# A nanobody on the helical face of a Phd/YefM antitoxin

## The surface being covered

The target is a type II toxin-antitoxin system antitoxin of the Phd/YefM family, from Lactiplantibacillus; the sequence may be one domain of it. Such antitoxins neutralize a partner toxin.

Target sequence: MRAVPYNQFQRNLSNYMKQVNHDSDSLLVTTKQPENAIVVIGKRDYDAMQETMYLLSSEKTHAEINRGAAQFNDHSGG

The binder covers a mostly helical face. The target's Met49, Thr52, Met53, Leu55 and Leu56 form a largely greasy patch, with Ile65 nearby. Acidic residues, among them Asp25, Asp45, Glu51 and Glu64, are scattered around it, and a strand carrying Phe72 and Asp74 lies to one side.

The binder is a nanobody, numbered sequentially along the chain.

Starting sequence: DVQLVESGGGLVQPGGSLRLSCAASGRTFSKYVMGWFRQAPGKAREFVVAIDPFGGTLDAVSLEGRFTISRDNAKNTVYLQINSLRPEDTAVYYCASLQPIRLRSSGRLVLKAYWGQGTLVTVSS

The two are predicted to dock like this:
């Protein structure tokens, strides 16, 4: 995870947002007080993570993954 | 695409421990939810445990915490620590990368799994 000091992040916010979304990687924004540090990720990646963990909590999903059919047999877009 | 290679399987006695590894070649998988599944002889492949990009985990309830997943994004590697091994843990263990896909025909959200080739764990006295 790449670390960037707060003032550098603030000065270059738009570029960091573009980098985070383009690279699909996370960013640690550091401050003098470590308890105020934040992690920044792209919304698309956050949503995909949440959707995946939600689906995995269901035994129906486990059965679908086990069959292999639900992943590729419907007309999902590539 | 991600290529996944599992290793670390072998023959072990009941009560023993093993650490399985899953290495990705090519592109980093730091953004993906990664999981371990297993398939015992004559049985369907079953979910074991998953880990999100930030270390949040989800375990199959029936495994009583004997299985611990971890990840090292710098090495593109996911690990499975198996403790207190029992004969019923004998299976081929598969690593998977998981992504949500929306099915065009129904609009339903499902998981697409990209599988490794598996590593065999045999637990016998």
């Amino acid at each position: 995870m790449r670390a960037v000091p707060y003032n550098q992040f603030q000065r270059n916010l738009s570029n960091y947002m573009k980098q985070v979304n383009h690279d699909s990687d996370s960013l640690l924004v550091t401050t003098k007080q470590p308890e105020n540090a934040i992690v920044v990720i792209g919304k698309r990646d956050y949503d995909a993570m949440q959707e995946t963990m939600y689906l995995l909590s269901s035994e129906k999903t486990h059965a679908e993954i086990n069959r292999g059919a639900a992943q590729f047999n419907d007309h999902s877009g590539g | 695409d991600v290529q996944l290679v599992e290793s670390g399987g072998g023959l072990v006695q009941p009560g023993g421990s093993l650490r399985l590894s899953c290495a990705a070649s090519g592109r980093t998988f730091s953004k993906y939810v990664m999981g371990w599944f297993r398939q015992a002889p004559g049985k369907a492949r079953e979910f074991v445990v998953a880990i999100d990009p930030f270390g949040g985990t989800l375990d199959a309830v029936s495994l009583e915490g004997r299985f611990t997943i971890s990840r090292d994004n710098a090495k593109n590697t996911v690990y499975l620590q198996i403790n207190s091994l029992r004969p019923e843990d004998t299976a081929v263990y598969y690593c998977a990368s998981l992504q949500p896909i929306r099915l065009r025909s129904s609009g339903r959200l499902v998981l697409k799994a990209y599988w490794g080739q598996g590593t065999l764990v045999t637990v016998s006295s």

In the starting model, CDR1 and CDR2 lie over Met49 and Met53, while CDR3 reaches Leu55, Leu56, Ile65 and Phe72. Every structure and every ranking here was computed; no binding was measured. Each round is compared with the baseline, the best design up to that point.

## The CDR2 tip and the center of CDR3

The first round combined F54Y/L111Y. The binder's Phe54 lay against the target's Ser26, Ile41 and Met49, and its Leu111 sat among Thr52, Leu55, Leu56, Thr61 and Ile65. The pair ranked far lower, and the baseline stayed. The model could not place the variant reliably, so there are no new contacts to read. Both mutations add a polar hydroxyl to a side chain in greasy surroundings, a plausible cost, but the round cannot divide the blame.

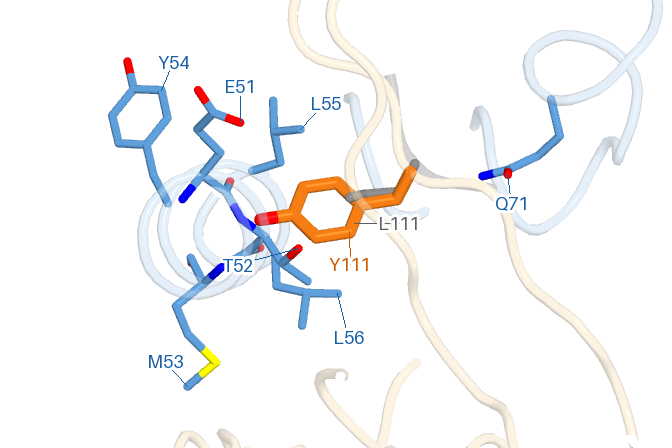
Close-up of L111Y laid onto the earlier design's pose, with the old side chain gray, the new one orange and the target's Glu51, Thr52, Met53, Tyr54, Leu55, Leu56 and Gln71 blue. Here and below, any dashes link polar atoms that lie close in one sampled model; the text follows the consensus of the predictions, so the two can differ.

Next came G56A, in CDR2, where the binder's Gly56 only grazed the target's Met53. The variant ranked level with the baseline, which was kept. Ala56 made the same faint contact, as might be expected when a single methyl group is added at the margin.

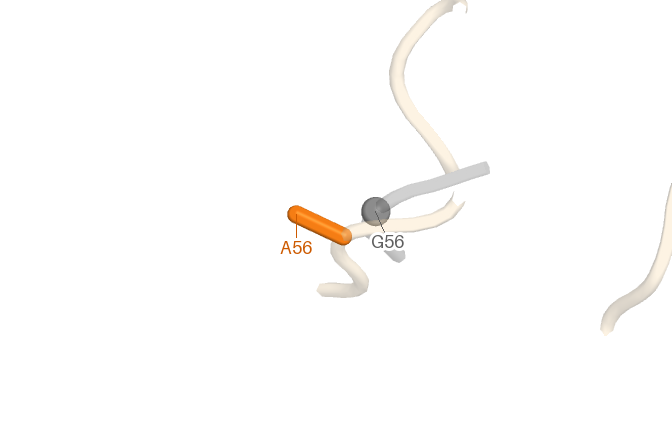
Close-up of G56A, with no target residue near enough to be drawn.

D52E lengthened an acidic CDR2 side chain that rested on the target's Met49 and Met53. Its predicted binding was essentially unchanged, and the baseline stood. Glu52 still covered both methionines, although the binder's Lys112 lost its contact with Phe72. Keeping the charge and the methionine contacts probably explains the small effect.

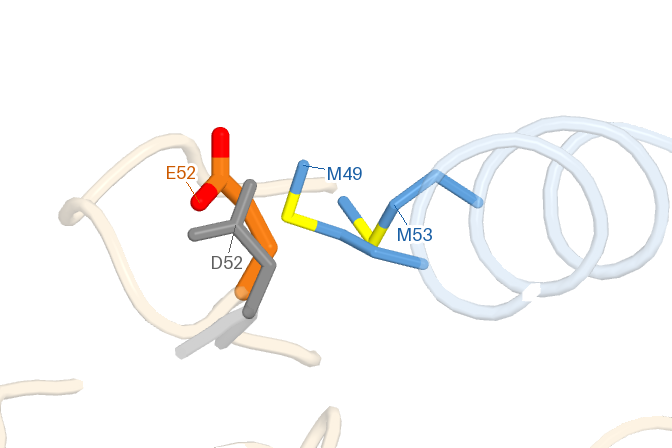
Close-up of D52E, with the target's Met49 and Met53 drawn.

The following round joined D52N/P53R/L103Y/L109G. Asp52 covered Met49 and Met53, Pro53 touched Met49, Leu103 brushed Asp74, and Leu109 lay against Glu51 and Leu55. Together the four mutations were predicted to diminish binding greatly, so none was carried forward. No trustworthy placement emerged. Gly109 has no side chain to replace leucine's greasy contact, which may have contributed, but the four effects cannot be separated.

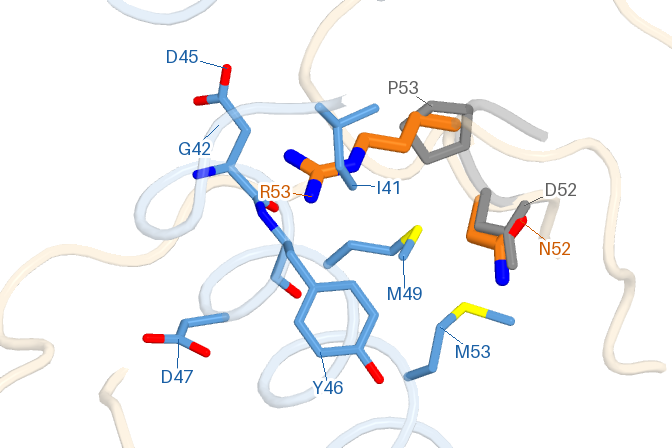
Close-up of P53R and D52N laid onto the earlier design's pose, with the target's Ile41, Gly42, Asp45, Tyr46, Asp47, Met49 and Met53 drawn.

L111Y then returned, this time as R104I/L111Y. The binder's Arg104 made slight contact with Asp74 and His75, while Leu111 held the same central position as before. This pair also ranked far lower and was set aside. Again the pose was too uncertain to interpret. Tyrosine's extra bulk and polarity may suit the site around Leu111 poorly, though losing the positive charge at 104 could matter too.

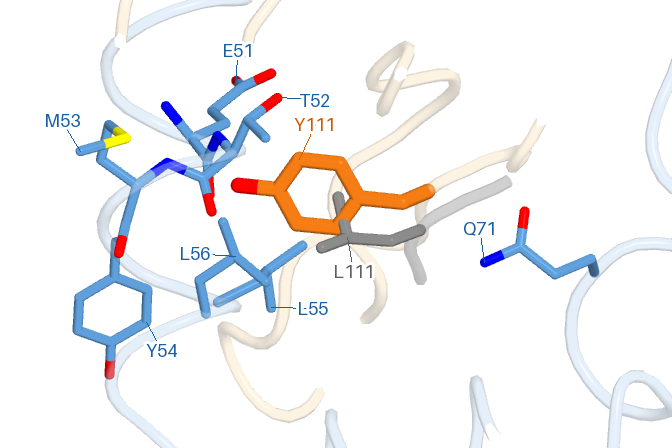
Close-up of L111Y laid onto the earlier design's pose, with the target's Glu51, Thr52, Met53, Tyr54, Leu55, Leu56 and Gln71 drawn.

## From the CDR3 edge to the flank of CDR2

S106K placed a long, positive side chain in CDR3 where Ser106 had no lasting contact with the target. The result was a tie, and the baseline remained. Lys106 found no stable partner either, and the binder's Leu109 lost its contact with Leu55. A side chain that stays clear of the target would be expected to have little effect.

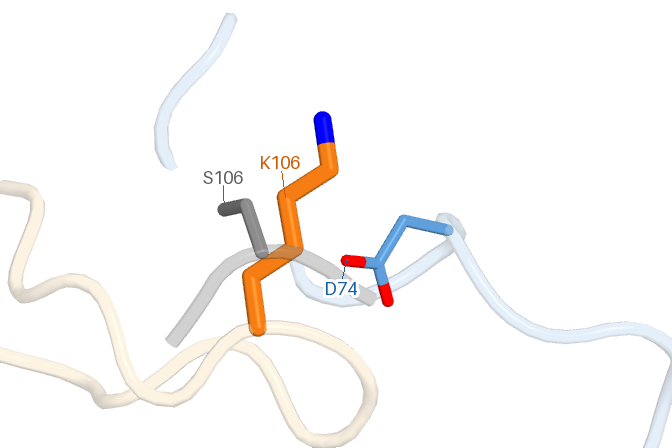
Close-up of S106K, with the target's Asp74 drawn.

G56Y/L58D changed two CDR2 positions. Gly56 grazed Met53, whereas Leu58 rested on the target's Leu56 and Ser57. The double mutant was predicted to diminish binding, and the baseline was retained. Its placement was unreliable. A charged aspartate facing Leu56 is a likely liability, but the bulky Tyr56 arrived with it.

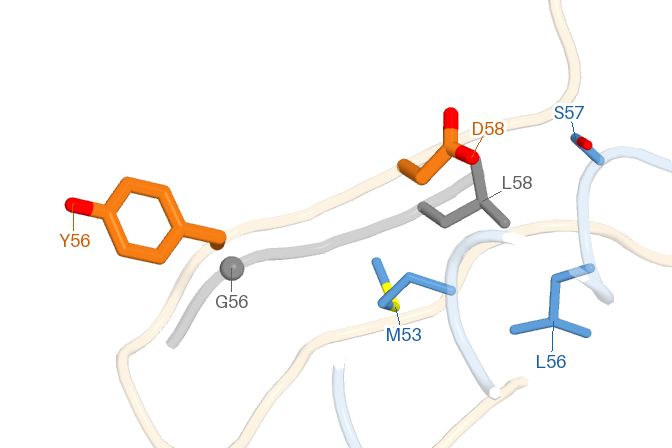
Close-up of L58D and G56Y, with the target's Met53, Leu56 and Ser57 drawn.

V33L/L111Q altered two buried-looking contacts. The binder's Val33 touched Met49, Thr52 and Met53, and Leu111 still occupied its site among Thr52, Leu55, Leu56, Thr61 and Ile65. The pair ranked far below the baseline, which did not change. The model gave no dependable new pose. Polar glutamine is a poor match for so greasy a site, although the larger Leu33 may also have played a part.

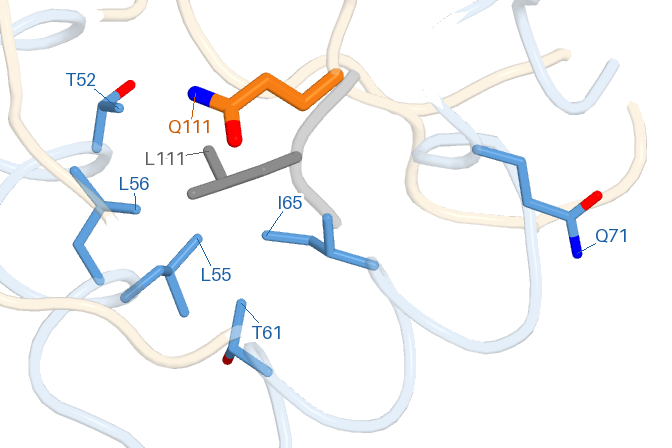
Close-up of L111Q, with the target's Thr52, Leu55, Leu56, Thr61, Ile65 and Gln71 drawn.

F54Y/P100G/R108H/K112G spread across CDR2 and CDR3. Phe54 contacted Ser26, Ile41 and Met49; Pro100 touched Ala48; Arg108 paired with Glu64 while sitting near the like-charged Lys60; and Lys112 lay on Phe72. The set ranked lower and was dropped. With no confident placement, the cause stays open. Two of the mutations remove a side chain altogether, which probably cost contact.

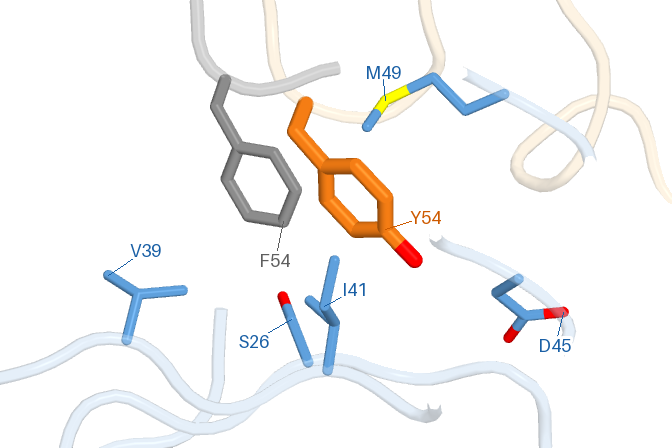
Close-up of F54Y, with the target's Ser26, Val39, Ile41, Asp45 and Met49 drawn.

I101A trimmed a CDR3 side chain that had no steady contact with the target. It made no real difference to the ranking, and the baseline held. Ala101 now touched Phe72, while the binder's Arg104 gained hydrogen bonds with the backbones of Gln71 and Phe72. The model did not translate these extra contacts into a predicted gain, and the contacts do not say why.

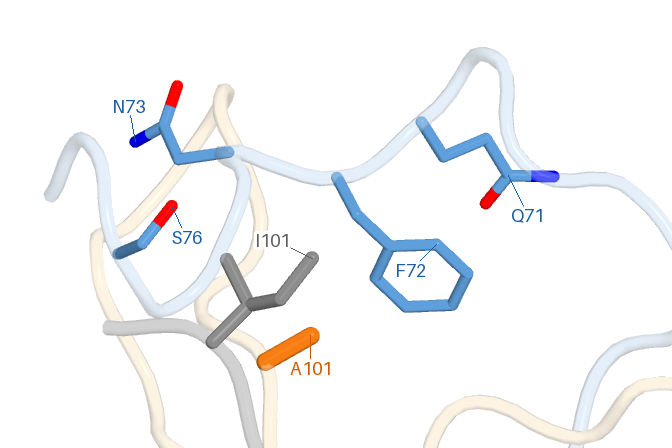
Close-up of I101A, with the target's Gln71, Phe72, Asn73 and Ser76 drawn.

## CDR1 beside the acidic rim

K31T/L58V/Q99R/L109P touched all three loops. The binder's Lys31 lay on Ser24, Leu58 on Leu56 and Ser57, and Leu109 on Glu51 and Leu55, while Gln99 just reached Thr52. This combination was predicted to boost binding and became the new baseline. Thr31's side chain hydrogen-bonded to the backbone of Ser24 and touched Asp25, Ile41 and Asp45. Val58 met Met53 and Leu56, Pro109 kept Leu55, and Arg99 still only skimmed Thr52. Elsewhere, Ser30 hydrogen-bonded to Asp25 and Arg102 formed a salt bridge with Glu51, while Lys112 lost Phe72. The added polar and charged contacts may have helped, but no single mutation can claim the gain.

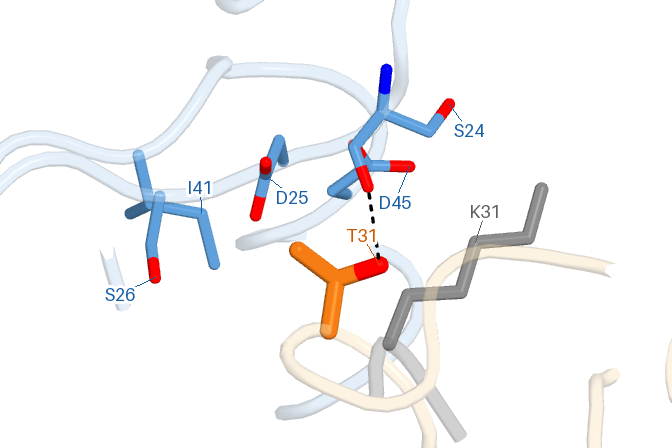
Close-up of K31T, with the target's Ser24, Asp25, Ser26, Ile41 and Asp45 drawn.

On this baseline, D52G removed the CDR2 side chain that covered the target's Met49 and Met53. The variant ranked far lower, and the baseline was unchanged. Its pose could not be trusted. Since D52G was the only mutation, the predicted loss belongs to it; glycine has no side chain with which to cover the two methionines.

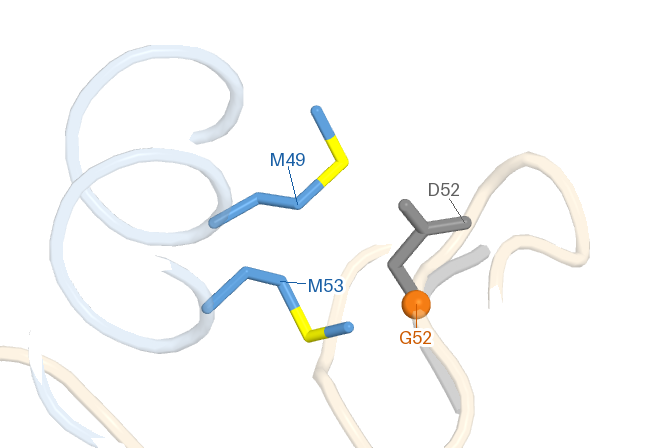
Close-up of D52G laid onto the earlier design's pose, with the target's Met49 and Met53 drawn.

Y32R/K112N paired a CDR1 change with one in CDR3. Tyr32 had no stable contact with the target, and Lys112 merely skimmed Gln71. The pair ranked higher and was carried forward. Even so, Arg32 found no steady partner, Asn112 only brushed Gly68, and the one addition nearby was Thr31 touching Ser26. These contacts do not account for the gain, nor do they show which mutation mattered.

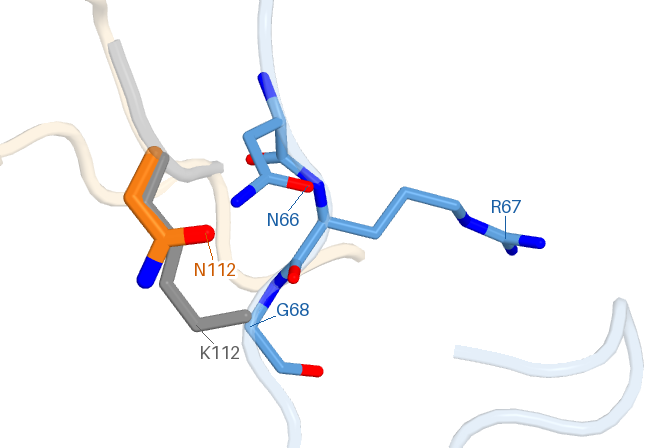
Close-up of K112N, with the old binder laid onto the new pose and the target's Asn66, Arg67 and Gly68 drawn.

## Leu111, and position 100 near Ala48

L111V tested the central CDR3 position by itself, replacing the leucine that filled the space among Thr52, Leu55, Leu56, Thr61 and Ile65. It was predicted to diminish binding, and leucine was kept. The binder settled differently: Val111 touched Phe72 and made backbone hydrogen bonds with Gln71 and Asn73. Phe37 and Arg45 moved onto Phe72 and Val58 gained Ser57, but Phe37 lost Ile65, Leu98 lost Leu56 and Pro100 lost Glu51. Valine's smaller side chain probably filled the greasy site less well.

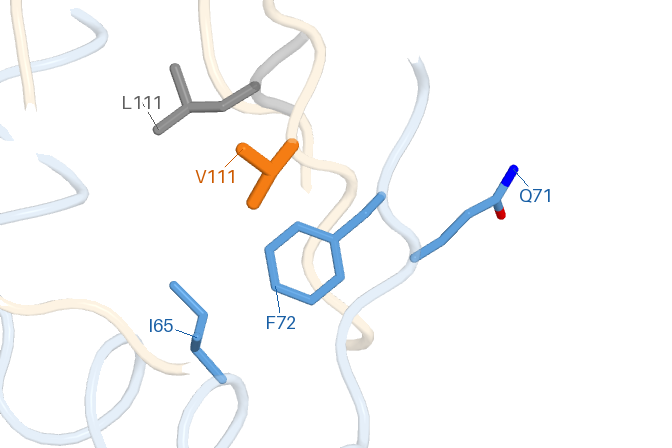
Close-up of L111V, with the old binder laid onto the new pose and the target's Ile65, Gln71 and Phe72 drawn.

P100R exchanged a compact CDR3 residue, touching the target's Ala48 and Glu51, for a long, positive one. The variant ranked higher and became the baseline. Arg100 itself touched only Ala48, but the pose moved. The binder's Arg32 now formed a salt bridge with Asp45, Glu46 reached Asn66, and Phe47's backbone hydrogen-bonded to Asn66. In exchange, Leu98 lost Leu56, Arg102 lost its salt bridge with Glu51, and Leu111 lost Thr52. The gain may owe more to the rearrangement, including the new Arg32 pairing, than to Arg100's own contact.

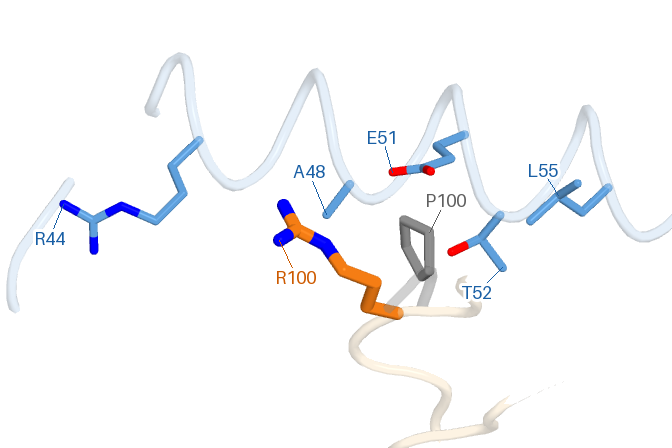
Close-up of P100R, with the target's Arg44, Ala48, Glu51, Thr52 and Leu55 drawn.

## The Asp45 contact and the loops around it

R32N replaced the arginine that paired with the target's Asp45. It ranked lower, so Arg32 stayed. Asn32 had no lasting contact, Ser30 lost its hydrogen bond to the backbone of Ser26, and Thr31 came away from Ser24 and Ser26. Asparagine carries no charge to pair with Asp45, the likeliest reason for the predicted loss.

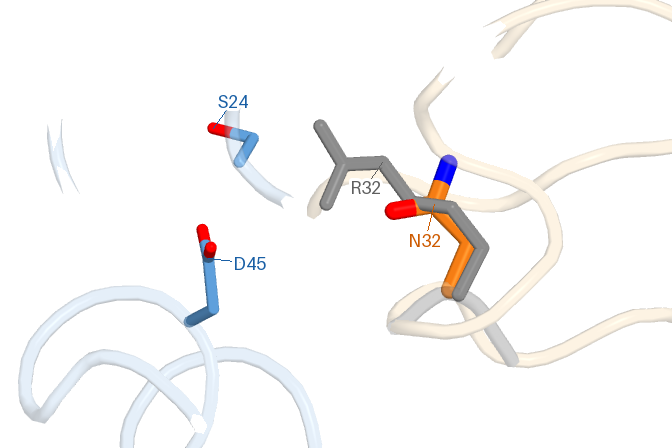
Close-up of R32N, with the target's Ser24 and Asp45 drawn.

S30E/R100L/R102L/V110F changed CDR1 and CDR3 together. Ser30 hydrogen-bonded to Asp25 and Ser26, Arg100 touched Ala48, Arg102 skimmed Glu51 and Leu55, and Val110 lay on Gln71. The quadruple mutant was predicted to diminish binding and was not adopted. Leu100 gained Thr52, Leu55, Leu56 and Ile65, Leu102 met Leu55, and Phe110 met Phe72. Arg108 also paired with Glu64. Yet Glu30, though it reached Met1 and kept a bond to Ser26, sat close to the like-charged Asp25, and the Arg32–Asp45 salt bridge disappeared. Those charge effects may have outweighed the added greasy contact, but the mutations were not tested separately.

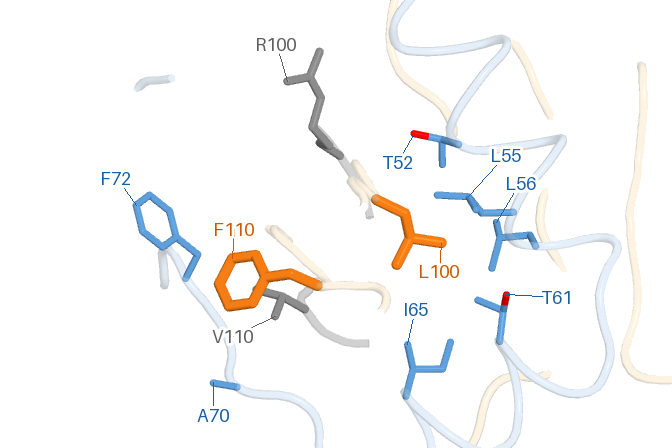
Close-up of R100L and V110F, with the old binder laid onto the new pose and the target's Thr52, Leu55, Leu56, Thr61, Ile65, Ala70 and Phe72 drawn.

## The assembled interface

The best design overall was the one that arose from P100R. It ranked far higher than the start, although confidence in its modelled interface is only moderate.

Final sequence: DVQLVESGGGLVQPGGSLRLSCAASGRTFSTRVMGWFRQAPGKAREFVVAIDPFGGTVDAVSLEGRFTISRDNAKNTVYLQINSLRPEDTAVYYCASLRRIRLRSSGRPVLNAYWGQGTLVTVSS

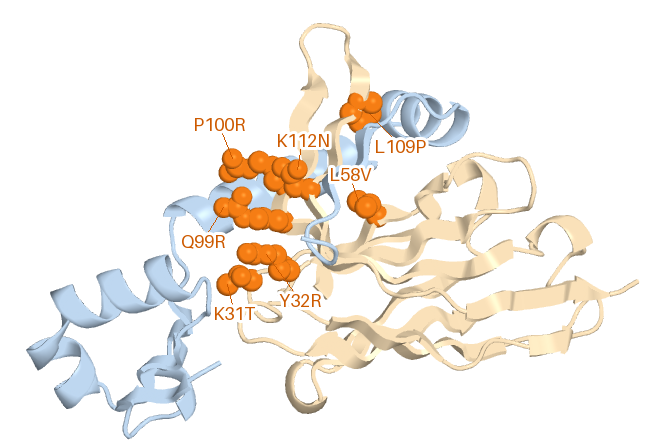
The whole final complex, with the target pale blue, the binder pale orange and the side chains that differ from the start shown as orange spheres.

## What this target wants from a binder

The predictions favor leucine at binder position 111, against the target's greasy center and Phe72. Valine alone ranked lower, and tyrosine and glutamine ranked far lower in combinations. At 52, they favor an acidic side chain that covers Met49 and Met53: glutamate matched aspartate, while glycine was costly. Asparagine appeared only in a poorly ranked group, so its own effect is unknown.

Near the acidic rim, they favor arginine at 32, where it can pair with Asp45, and arginine at 100, whose benefit its own contacts do not explain. A small polar residue at 31 looks compatible with this rim, though threonine was never tested alone. Glutamate at 30 is a doubtful choice so close to Asp25.

At 58, a greasy side chain seems the safer option: valine came with a gain and aspartate with a loss, each in company. Phe54 is also worth keeping for now, since tyrosine appeared only in lower-ranked groups. Positions 56, 101 and 106 each accepted one single change without a clear effect in the starting design, so they promise less than the central contacts and the charge pairing at Asp45.